# Mutating a nanobody against the UPF0435 protein GWCH70_0415

Target, the UPF0435 protein GWCH70_0415 from Bacillales: MDLSKKSAENVAYMVEKIKEKLKVLNFDAIKPSHFSEEWYDELKDIYEMVMRKNTFSPSEMQAIAEELGNLRKK

Starting nanobody, numbered sequentially along the chain: QVQLVESGGGLVQAEGSLRLSCLVSGDFSSNNFMGWYRQAPGKQREFVARINALKDEYYADSVRGRFTISKDNSKKTLYLQMGSLQPEDTAVYYCRLLYRGTYWGQGTQVTVSS

Folding the sequences together gives this model.
Amino acid sequence: MDLSKKSAENVAYMVEKIKEKLKVLNFDAIKPSHFSEEWYDELKDIYEMVMRKNTFSPSEMQAIAEELGNLRKK
Amino acid sequence: QVQLVESGGGLVQAEGSLRLSCLVSGDFSSNNFMGWYRQAPGKQREFVARINALKDEYYADSVRGRFTISKDNSKKTLYLQMGSLQPEDTAVYYCRLLYRGTYWGQGTQVTVSS
Repeated sequence: MDLSKKSAENVAYMVEKIKEKLKVLNFDAIKPSHFSEEWYDELKDIYEMVMRKNTFSPSEMQAIAEELGNLRKK
Repeated sequence: QVQLVESGGGLVQAEGSLRLSCLVSGDFSSNNFMGWYRQAPGKQREFVARINALKDEYYADSVRGRFTISKDNSKKTLYLQMGSLQPEDTAVYYCRLLYRGTYWGQGTQVTVSS
């Protein structure tokens, strides 16, 4: 998977991997179709941070959920 | 409604420093991406730095090690500390907020003379 290339498939991949790792109820309602390529770099930044970290506090999980919400299509 | 106002630009000699500020007003959550972009004459606007809600910092290669982004949520202010400035850093610098859409400030001019 070459995430340096912007694509709808890479958006979907990143969203699903974030959801798998975090397993938070608010994330269950988030679907790949809610995201466009418009903010691909920002989504990739969240993805890389989530994949790098081993644990998340409740406040960190809330911050991530809100940032993902801000990246959704209007 | 959200509004962004940049300040702190100006004329500085090469190797000098400046600190830019971006004050955000209006109704918004602090859990967002904020960043700095710049546009030099005759060039496209380019990414400089951004910071997320967990305060992870991301930089363009051209500024890494010289610029530092930070934010103070209590003051609703985003900062860019620019050090070791060079003439190629001359540009209008824009603050951007990504909060259910994209908000831009009007920009602040930074001019670096040799």

Every structure and outcome described here is a computed prediction, and none is a measurement.

## Trial 1: R96D

Arg96, in the nanobody's CDR3, forms a salt bridge with target Glu42. With aspartate in its place, the design ranks worse, so the starting sequence remains the baseline. The variant cannot be placed reliably on the target, probably because an attraction has become a repulsion.

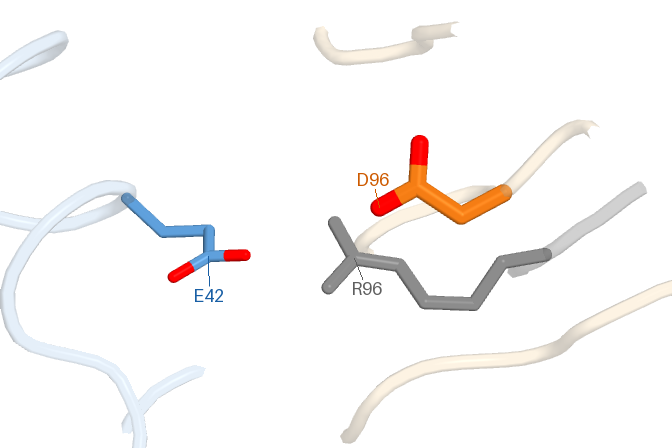
R96D beside target Glu42, with the old side chain gray, the new one orange and the target blue. In every panel, a dashed line is a polar contact in that particular model; a bond that most other predictions lack is treated as absent in the text.

## Trial 2: G101I

Isoleucine replaces CDR3 Gly101, which only grazes target Trp39, Asn70 and Lys74. The mutation is predicted to be neutral and is not kept. Ile101 rests against Lys74, but losses elsewhere may cancel the gain: binder Phe33 leaves target Asp45, and binder Thr102 loses its hydrogen bond to Trp39.

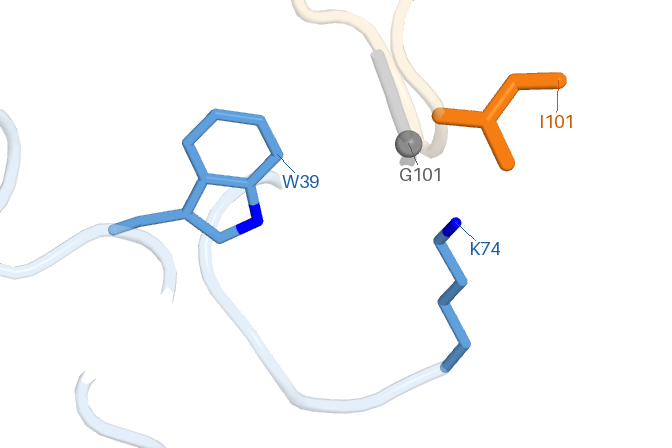
G101I with target Trp39 and Lys74.

## Trial 3: F33P/R100G

CDR1 Phe33, lying against target Glu42, Asp45, Ile46 and Glu67, becomes proline. CDR3 Arg100, which brushes target Asn70 and Lys74, becomes glycine. The pair scores below the baseline. No dependable model of the complex emerges, and the mutations' effects cannot be separated.

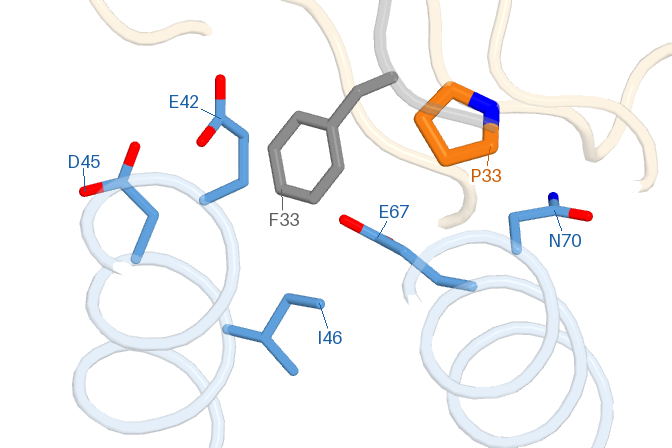
F33P with target Glu42, Asp45, Ile46, Glu67 and Asn70.

## Trial 4: F33P/L98V

Binder Phe33 again becomes proline, while valine replaces CDR3 Leu98, which contacts target Trp39, Glu42 and Leu71. Predicted affinity is higher, and this becomes the baseline.

Pro33 meets target Glu42, Glu67 and Leu71, and Val98 retains Trp39 and Leu71. Binder Asn31 gains a backbone-to-backbone hydrogen bond with Glu67, while binder Asn32 and Arg100 settle against target Asn70. Smaller side chains may let the loops sit closer, though neither mutation can be credited alone.

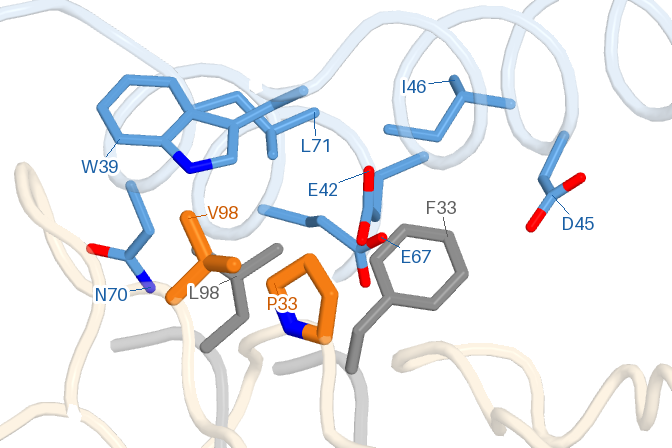
F33P/L98V with target residues including Trp39, Glu42, Glu67 and Leu71.

## Trial 5: G101P

Binder Gly101, now just skimming target Trp39, becomes proline. The design ranks far worse, and its placement is uncertain. Proline may deny the loop a backbone shape that glycine allows.

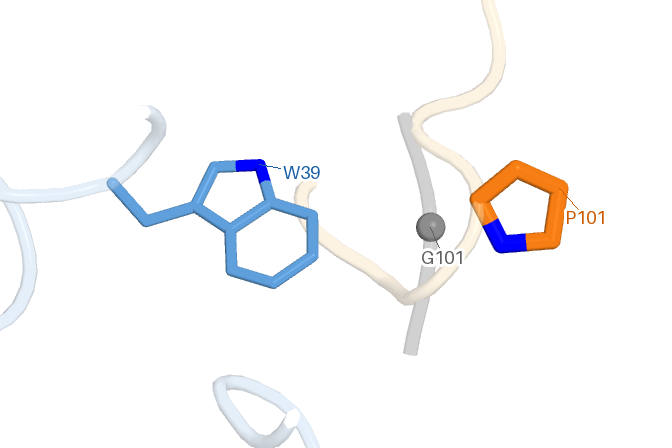
G101P laid onto the baseline's pose, near target Trp39.

## Trial 6: G101F

Phenylalanine replaces the same glycine beside target Trp39. Predicted affinity is much lower. There is no trustworthy arrangement to inspect, but the rigid aromatic ring may be harder to accommodate than isoleucine was in the starting design.

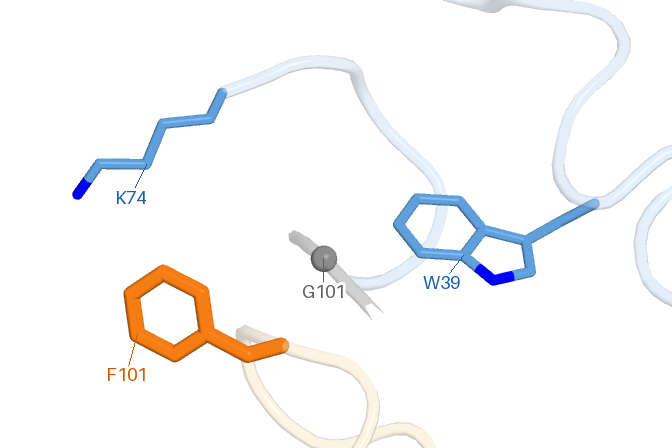
G101F with target Trp39 and Lys74.

## Trial 7: S29A

CDR1 Ser29 hydrogen-bonds to target Glu66 and Asn70. Changing it to alanine is predicted to be deleterious. Ala29 scarcely reaches Asn70, and although binder Asn32 gains a hydrogen bond there, binder Asn31 loses its contact with target Ala63 and its backbone bond to target Glu67. The serine hydroxyl probably helps anchor the loop.

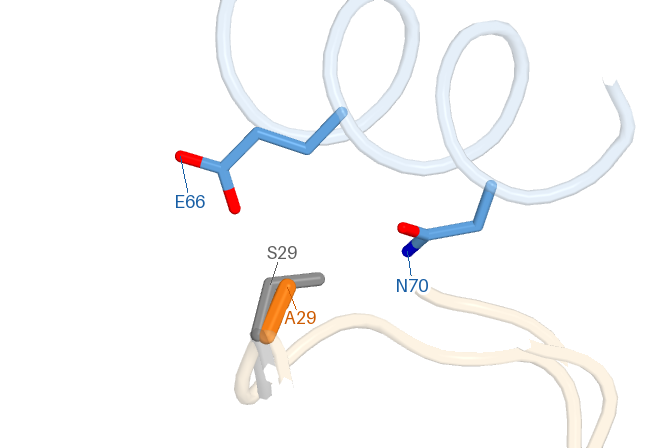
S29A with target Glu66 and Asn70.

## Trial 8: Y58K

Lysine replaces CDR2 Tyr58, which leans on target Asp45. The variant scores far above the baseline and takes its place. Lys58 forms a salt bridge with Asp45, suggesting that this acidic spot suits a positive charge better than a neutral ring. The gain comes despite binder Asp56 now lying near the like-charged Asp45.

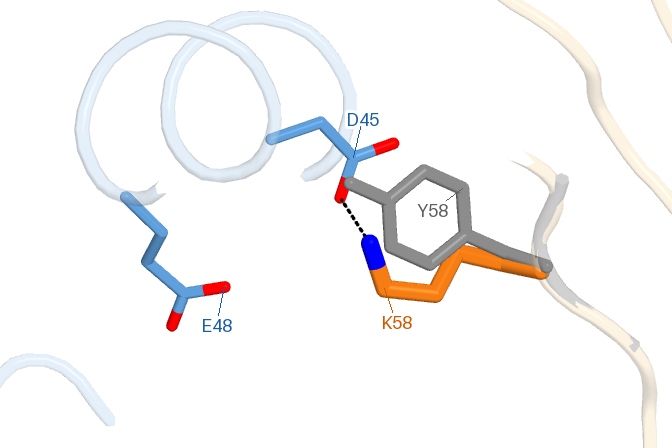
Y58K with target Asp45 and Glu48.

## Trial 9: R100Y

Binder Arg100 becomes tyrosine. The arginine lies along target Asn70 and Lys74, hydrogen-bonds to the target backbone at Asn70 and Lys73, and sits near positively charged target Arg72. The modelled interface deteriorates sharply.

Tyr100 keeps the Asn70 interactions, touches target Gly69 and hydrogen-bonds to Arg72, but gives up Lys73 and Lys74. Holding the target's C-terminal end may matter more than relieving repulsion, though the contacts do not explain so large a drop.

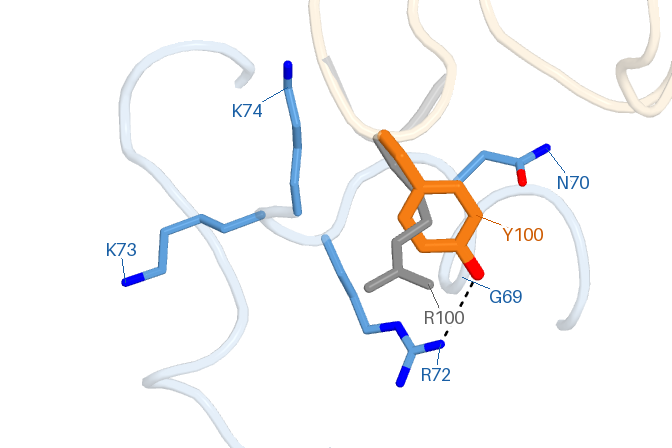
R100Y with target Gly69, Asn70, Arg72, Lys73 and Lys74.

## Trial 10: Y99D

CDR3 Tyr99, which rests against target Asn70, becomes aspartate. The design ranks worse. Asp99 hardly reaches Asn70, and despite some new contacts elsewhere, binder Asn32 and Val98 part from target Asn70 and Leu71, respectively. A short carboxylate probably cannot replace the ring's broad surface.

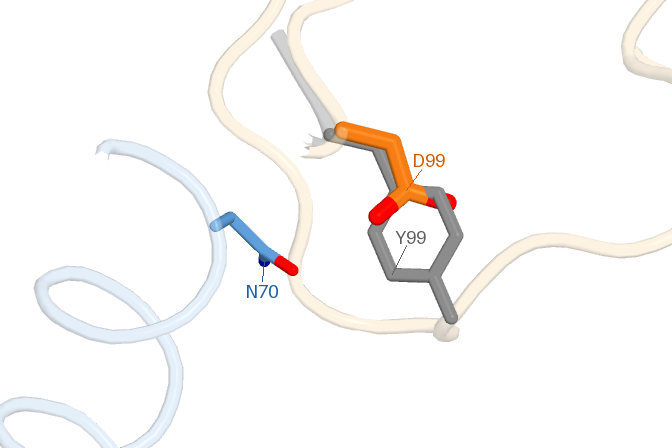
Y99D with target Asn70.

## Trial 11: A53V

CDR2 Ala53 touches target Glu67 and makes a backbone hydrogen bond with it. With valine here, predicted affinity is much lower. Val53 keeps both interactions and adds target Ala63, and new salt bridges form nearby. However, binder Asn31 loses its backbone bond to Glu67, and binder Asn32 leaves target Asn70. Extra bulk may shift the nanobody, but the contacts give no clear explanation.

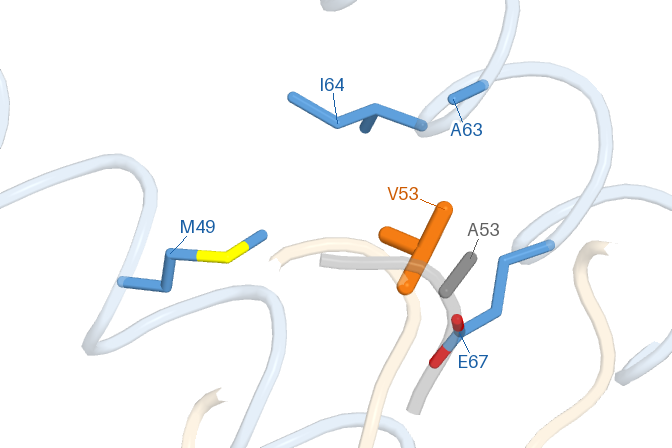
A53V with target Met49, Ala63, Ile64 and Glu67.

## Trial 12: N52L

Leucine replaces CDR2 Asn52, which makes only glancing contact with target Asp45, Ile46 and Glu67. The modelled interface improves, and the mutation joins the baseline.

Leu52 fits against those residues and target Met49, probably filling a partly hydrophobic gap. Binder Arg50 and Leu54 also gain packing against target Asp45 and Lys53, respectively. The CDR1 contacts lost with A53V disappear here too, so they seem dispensable.

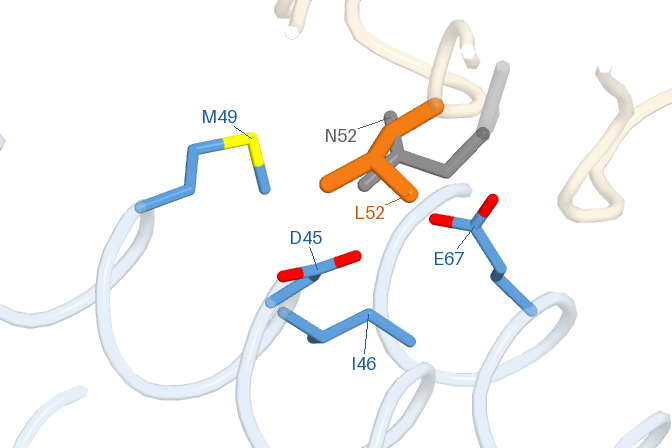
N52L with target Asp45, Ile46, Met49 and Glu67.

## Trial 13: N31D/L54G

Aspartate replaces CDR1 Asn31, which contacts target Ala63 and hydrogen-bonds to target Glu66 and, through the backbone, Asn70. Glycine replaces CDR2 Leu54, which nestles among target Met49, Lys53, Glu60 and Ile64. The pair ranks far worse and yields no reliable complex. Repulsion from Glu66, lost hydrophobic contact or both could be responsible.

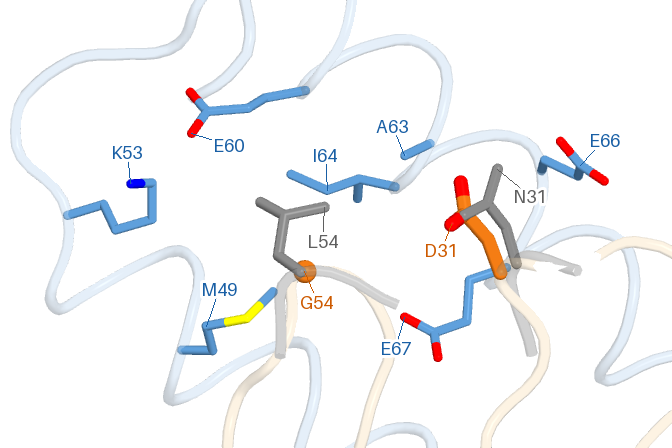
N31D/L54G laid onto the baseline's pose, with target residues including Met49, Ala63, Ile64 and Glu66.

## Trial 14: P33R/L52K

Binder Pro33, against target Glu42, Glu67 and Leu71, becomes arginine. Binder Leu52, against target Asp45, Ile46, Met49 and Glu67, becomes lysine. Together they are predicted to be strongly deleterious, and the binding geometry is unresolved. Despite the surrounding acids, long charged side chains may fit poorly beside the nonpolar residues.

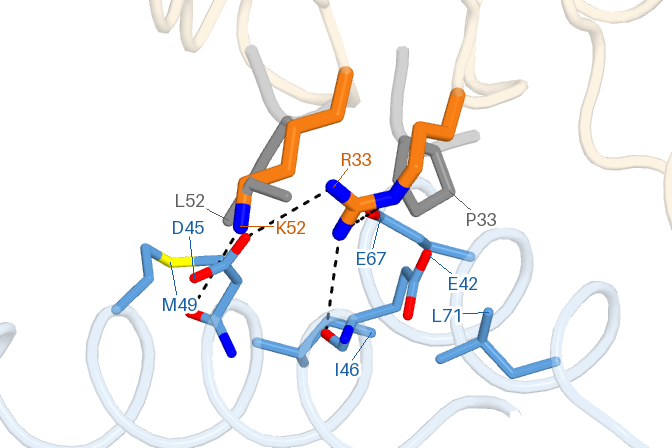
P33R/L52K with target Glu42, Asp45, Ile46, Met49, Glu67 and Leu71.

## Trial 15: G101K

Binder Gly101, at the fringe of target Trp39, Asn70 and Arg72, becomes lysine. The variant scores about level with the baseline and is not retained. Lys101 merely brushes Trp39, so its flexible side chain probably escapes into solvent.

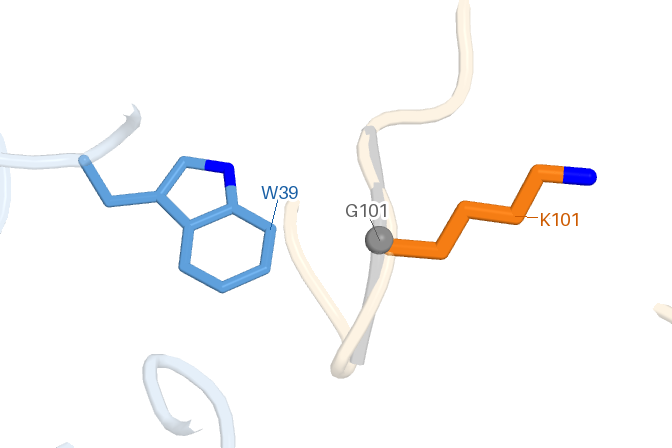
G101K with target Trp39.

## Trial 16: L52R

Binder Leu52, seated among target Asp45, Ile46, Met49 and Glu67, now changes alone, to arginine. Predicted affinity is far lower, and the nanobody has no well-defined position. With leucine outranking both asparagine and arginine, the site appears to prefer a medium-sized hydrophobic group.

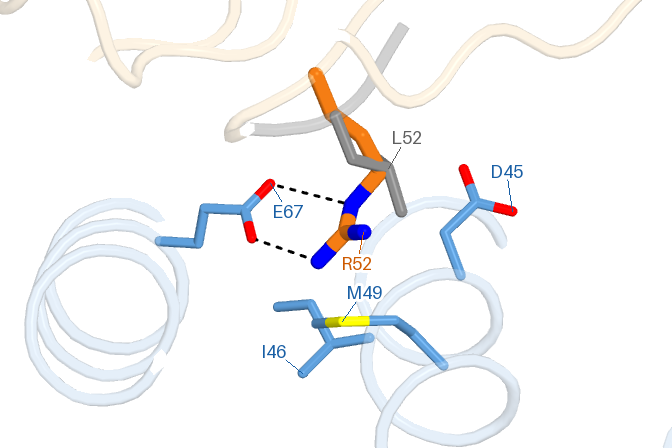
L52R with target Asp45, Ile46, Met49 and Glu67.

## Trial 17: N31L/L54R

Binder Asn31, hydrogen-bonded to target Glu66 and Asn70, becomes leucine. Binder Leu54, beside target Met49, Lys53, Glu60 and Ile64, becomes arginine. The result scores far below the baseline, with contacts too uncertain to read. Leucine's side chain cannot hydrogen-bond, and arginine brings charge to a partly nonpolar patch; either could contribute.

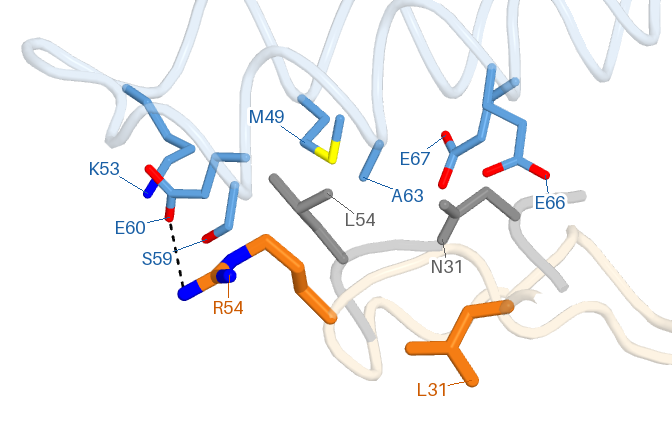
N31L/L54R with target residues including Met49, Lys53, Glu60 and Glu66.

## Trial 18: N31S

Serine replaces binder Asn31 at its contact with target Ala63, Glu66 and Asn70. The modelled interface deteriorates greatly. Ser31 preserves the hydrogen bonds but trades Ala63 for target Glu67. Meanwhile, binder Ser29 loses its bonds to Glu66 and Asn70, and binder Pro33 leaves target Glu42. Asparagine's longer reach may keep the whole loop aligned.

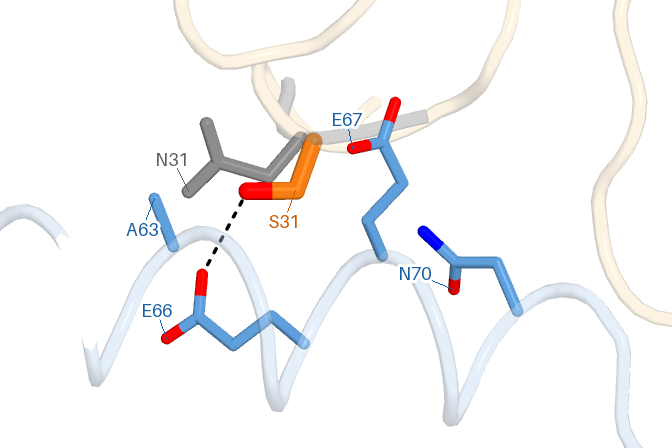
N31S with target Ala63, Glu66, Glu67 and Asn70.

## Trial 19: N31G/V98P

The same asparagine becomes glycine, while proline replaces binder Val98, which contacts target Trp39, Glu42 and Leu71. This design ranks worse. Pro98 retains Trp39 and Leu71, but Gly31 only grazes target Asn70, and binder Ser29 again loses its hydrogen bonds. New bonds from binder Tyr37 and Arg50 to Glu42 may partly compensate, though each mutation's share is unknown.

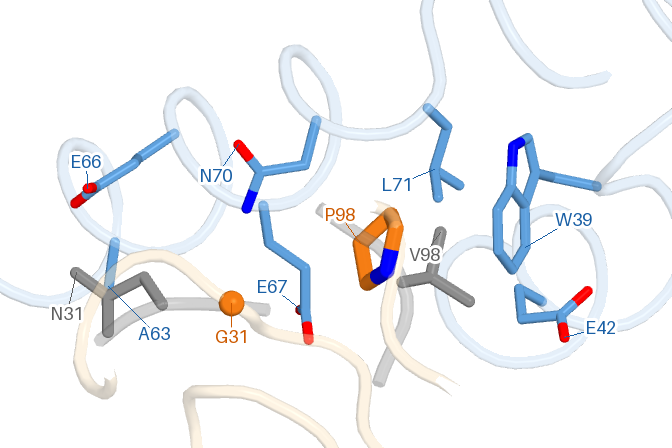
N31G/V98P with target residues including Trp39, Glu42, Glu66, Asn70 and Leu71.

## The resulting design: F33P/N52L/Y58K/L98V

The best design carries the mutations from trials 4, 8 and 12. It ranks far better than the starting nanobody, and its interface is predicted with confidence.

Final sequence: QVQLVESGGGLVQAEGSLRLSCLVSGDFSSNNPMGWYRQAPGKQREFVARILALKDEKYADSVRGRFTISKDNSKKTLYLQMGSLQPEDTAVYYCRLVYRGTYWGQGTQVTVSS

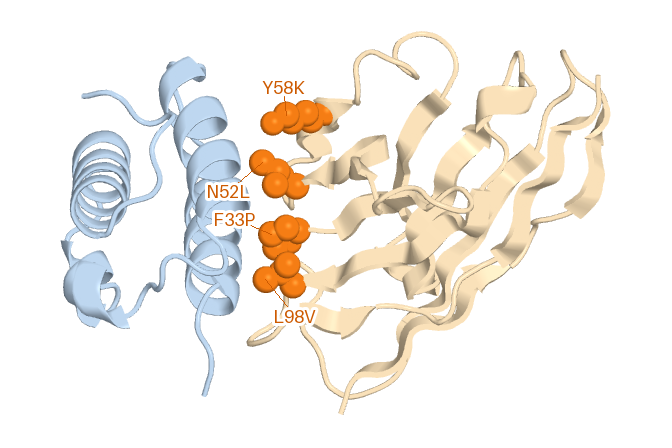
The final complex, with the target pale blue, the binder pale orange and side chains that differ from the start as orange spheres.

## What this target wants from a binder

The predictions favor nonpolar side chains on the hydrophobic parts of the target's helices. Binder Leu52 and Leu54 cover target Ile46, Met49 and Ile64, with a small alanine between them at position 53. The compact binder pair Pro33 and Val98 covers target Trp39 and Leu71.

Positive charge is favored at particular sites: binder Lys58, alongside Arg50, pairs with target Asp45, and binder Arg96 pairs with target Glu42. Around target Glu66 and Asn70, the models prefer hydrogen bonds from binder Ser29 and Asn31, supported in CDR3 by Tyr99 and Arg100.

On the binder, the predictions argue against arginine at 52, however acidic its surroundings, and against aspartate at 96 or 99, valine at 53, tyrosine at 100 and trimming the polar side chains at 29 and 31. Position 101 tolerates isoleucine or lysine without predicted gain, while proline and phenylalanine there are strongly disfavored.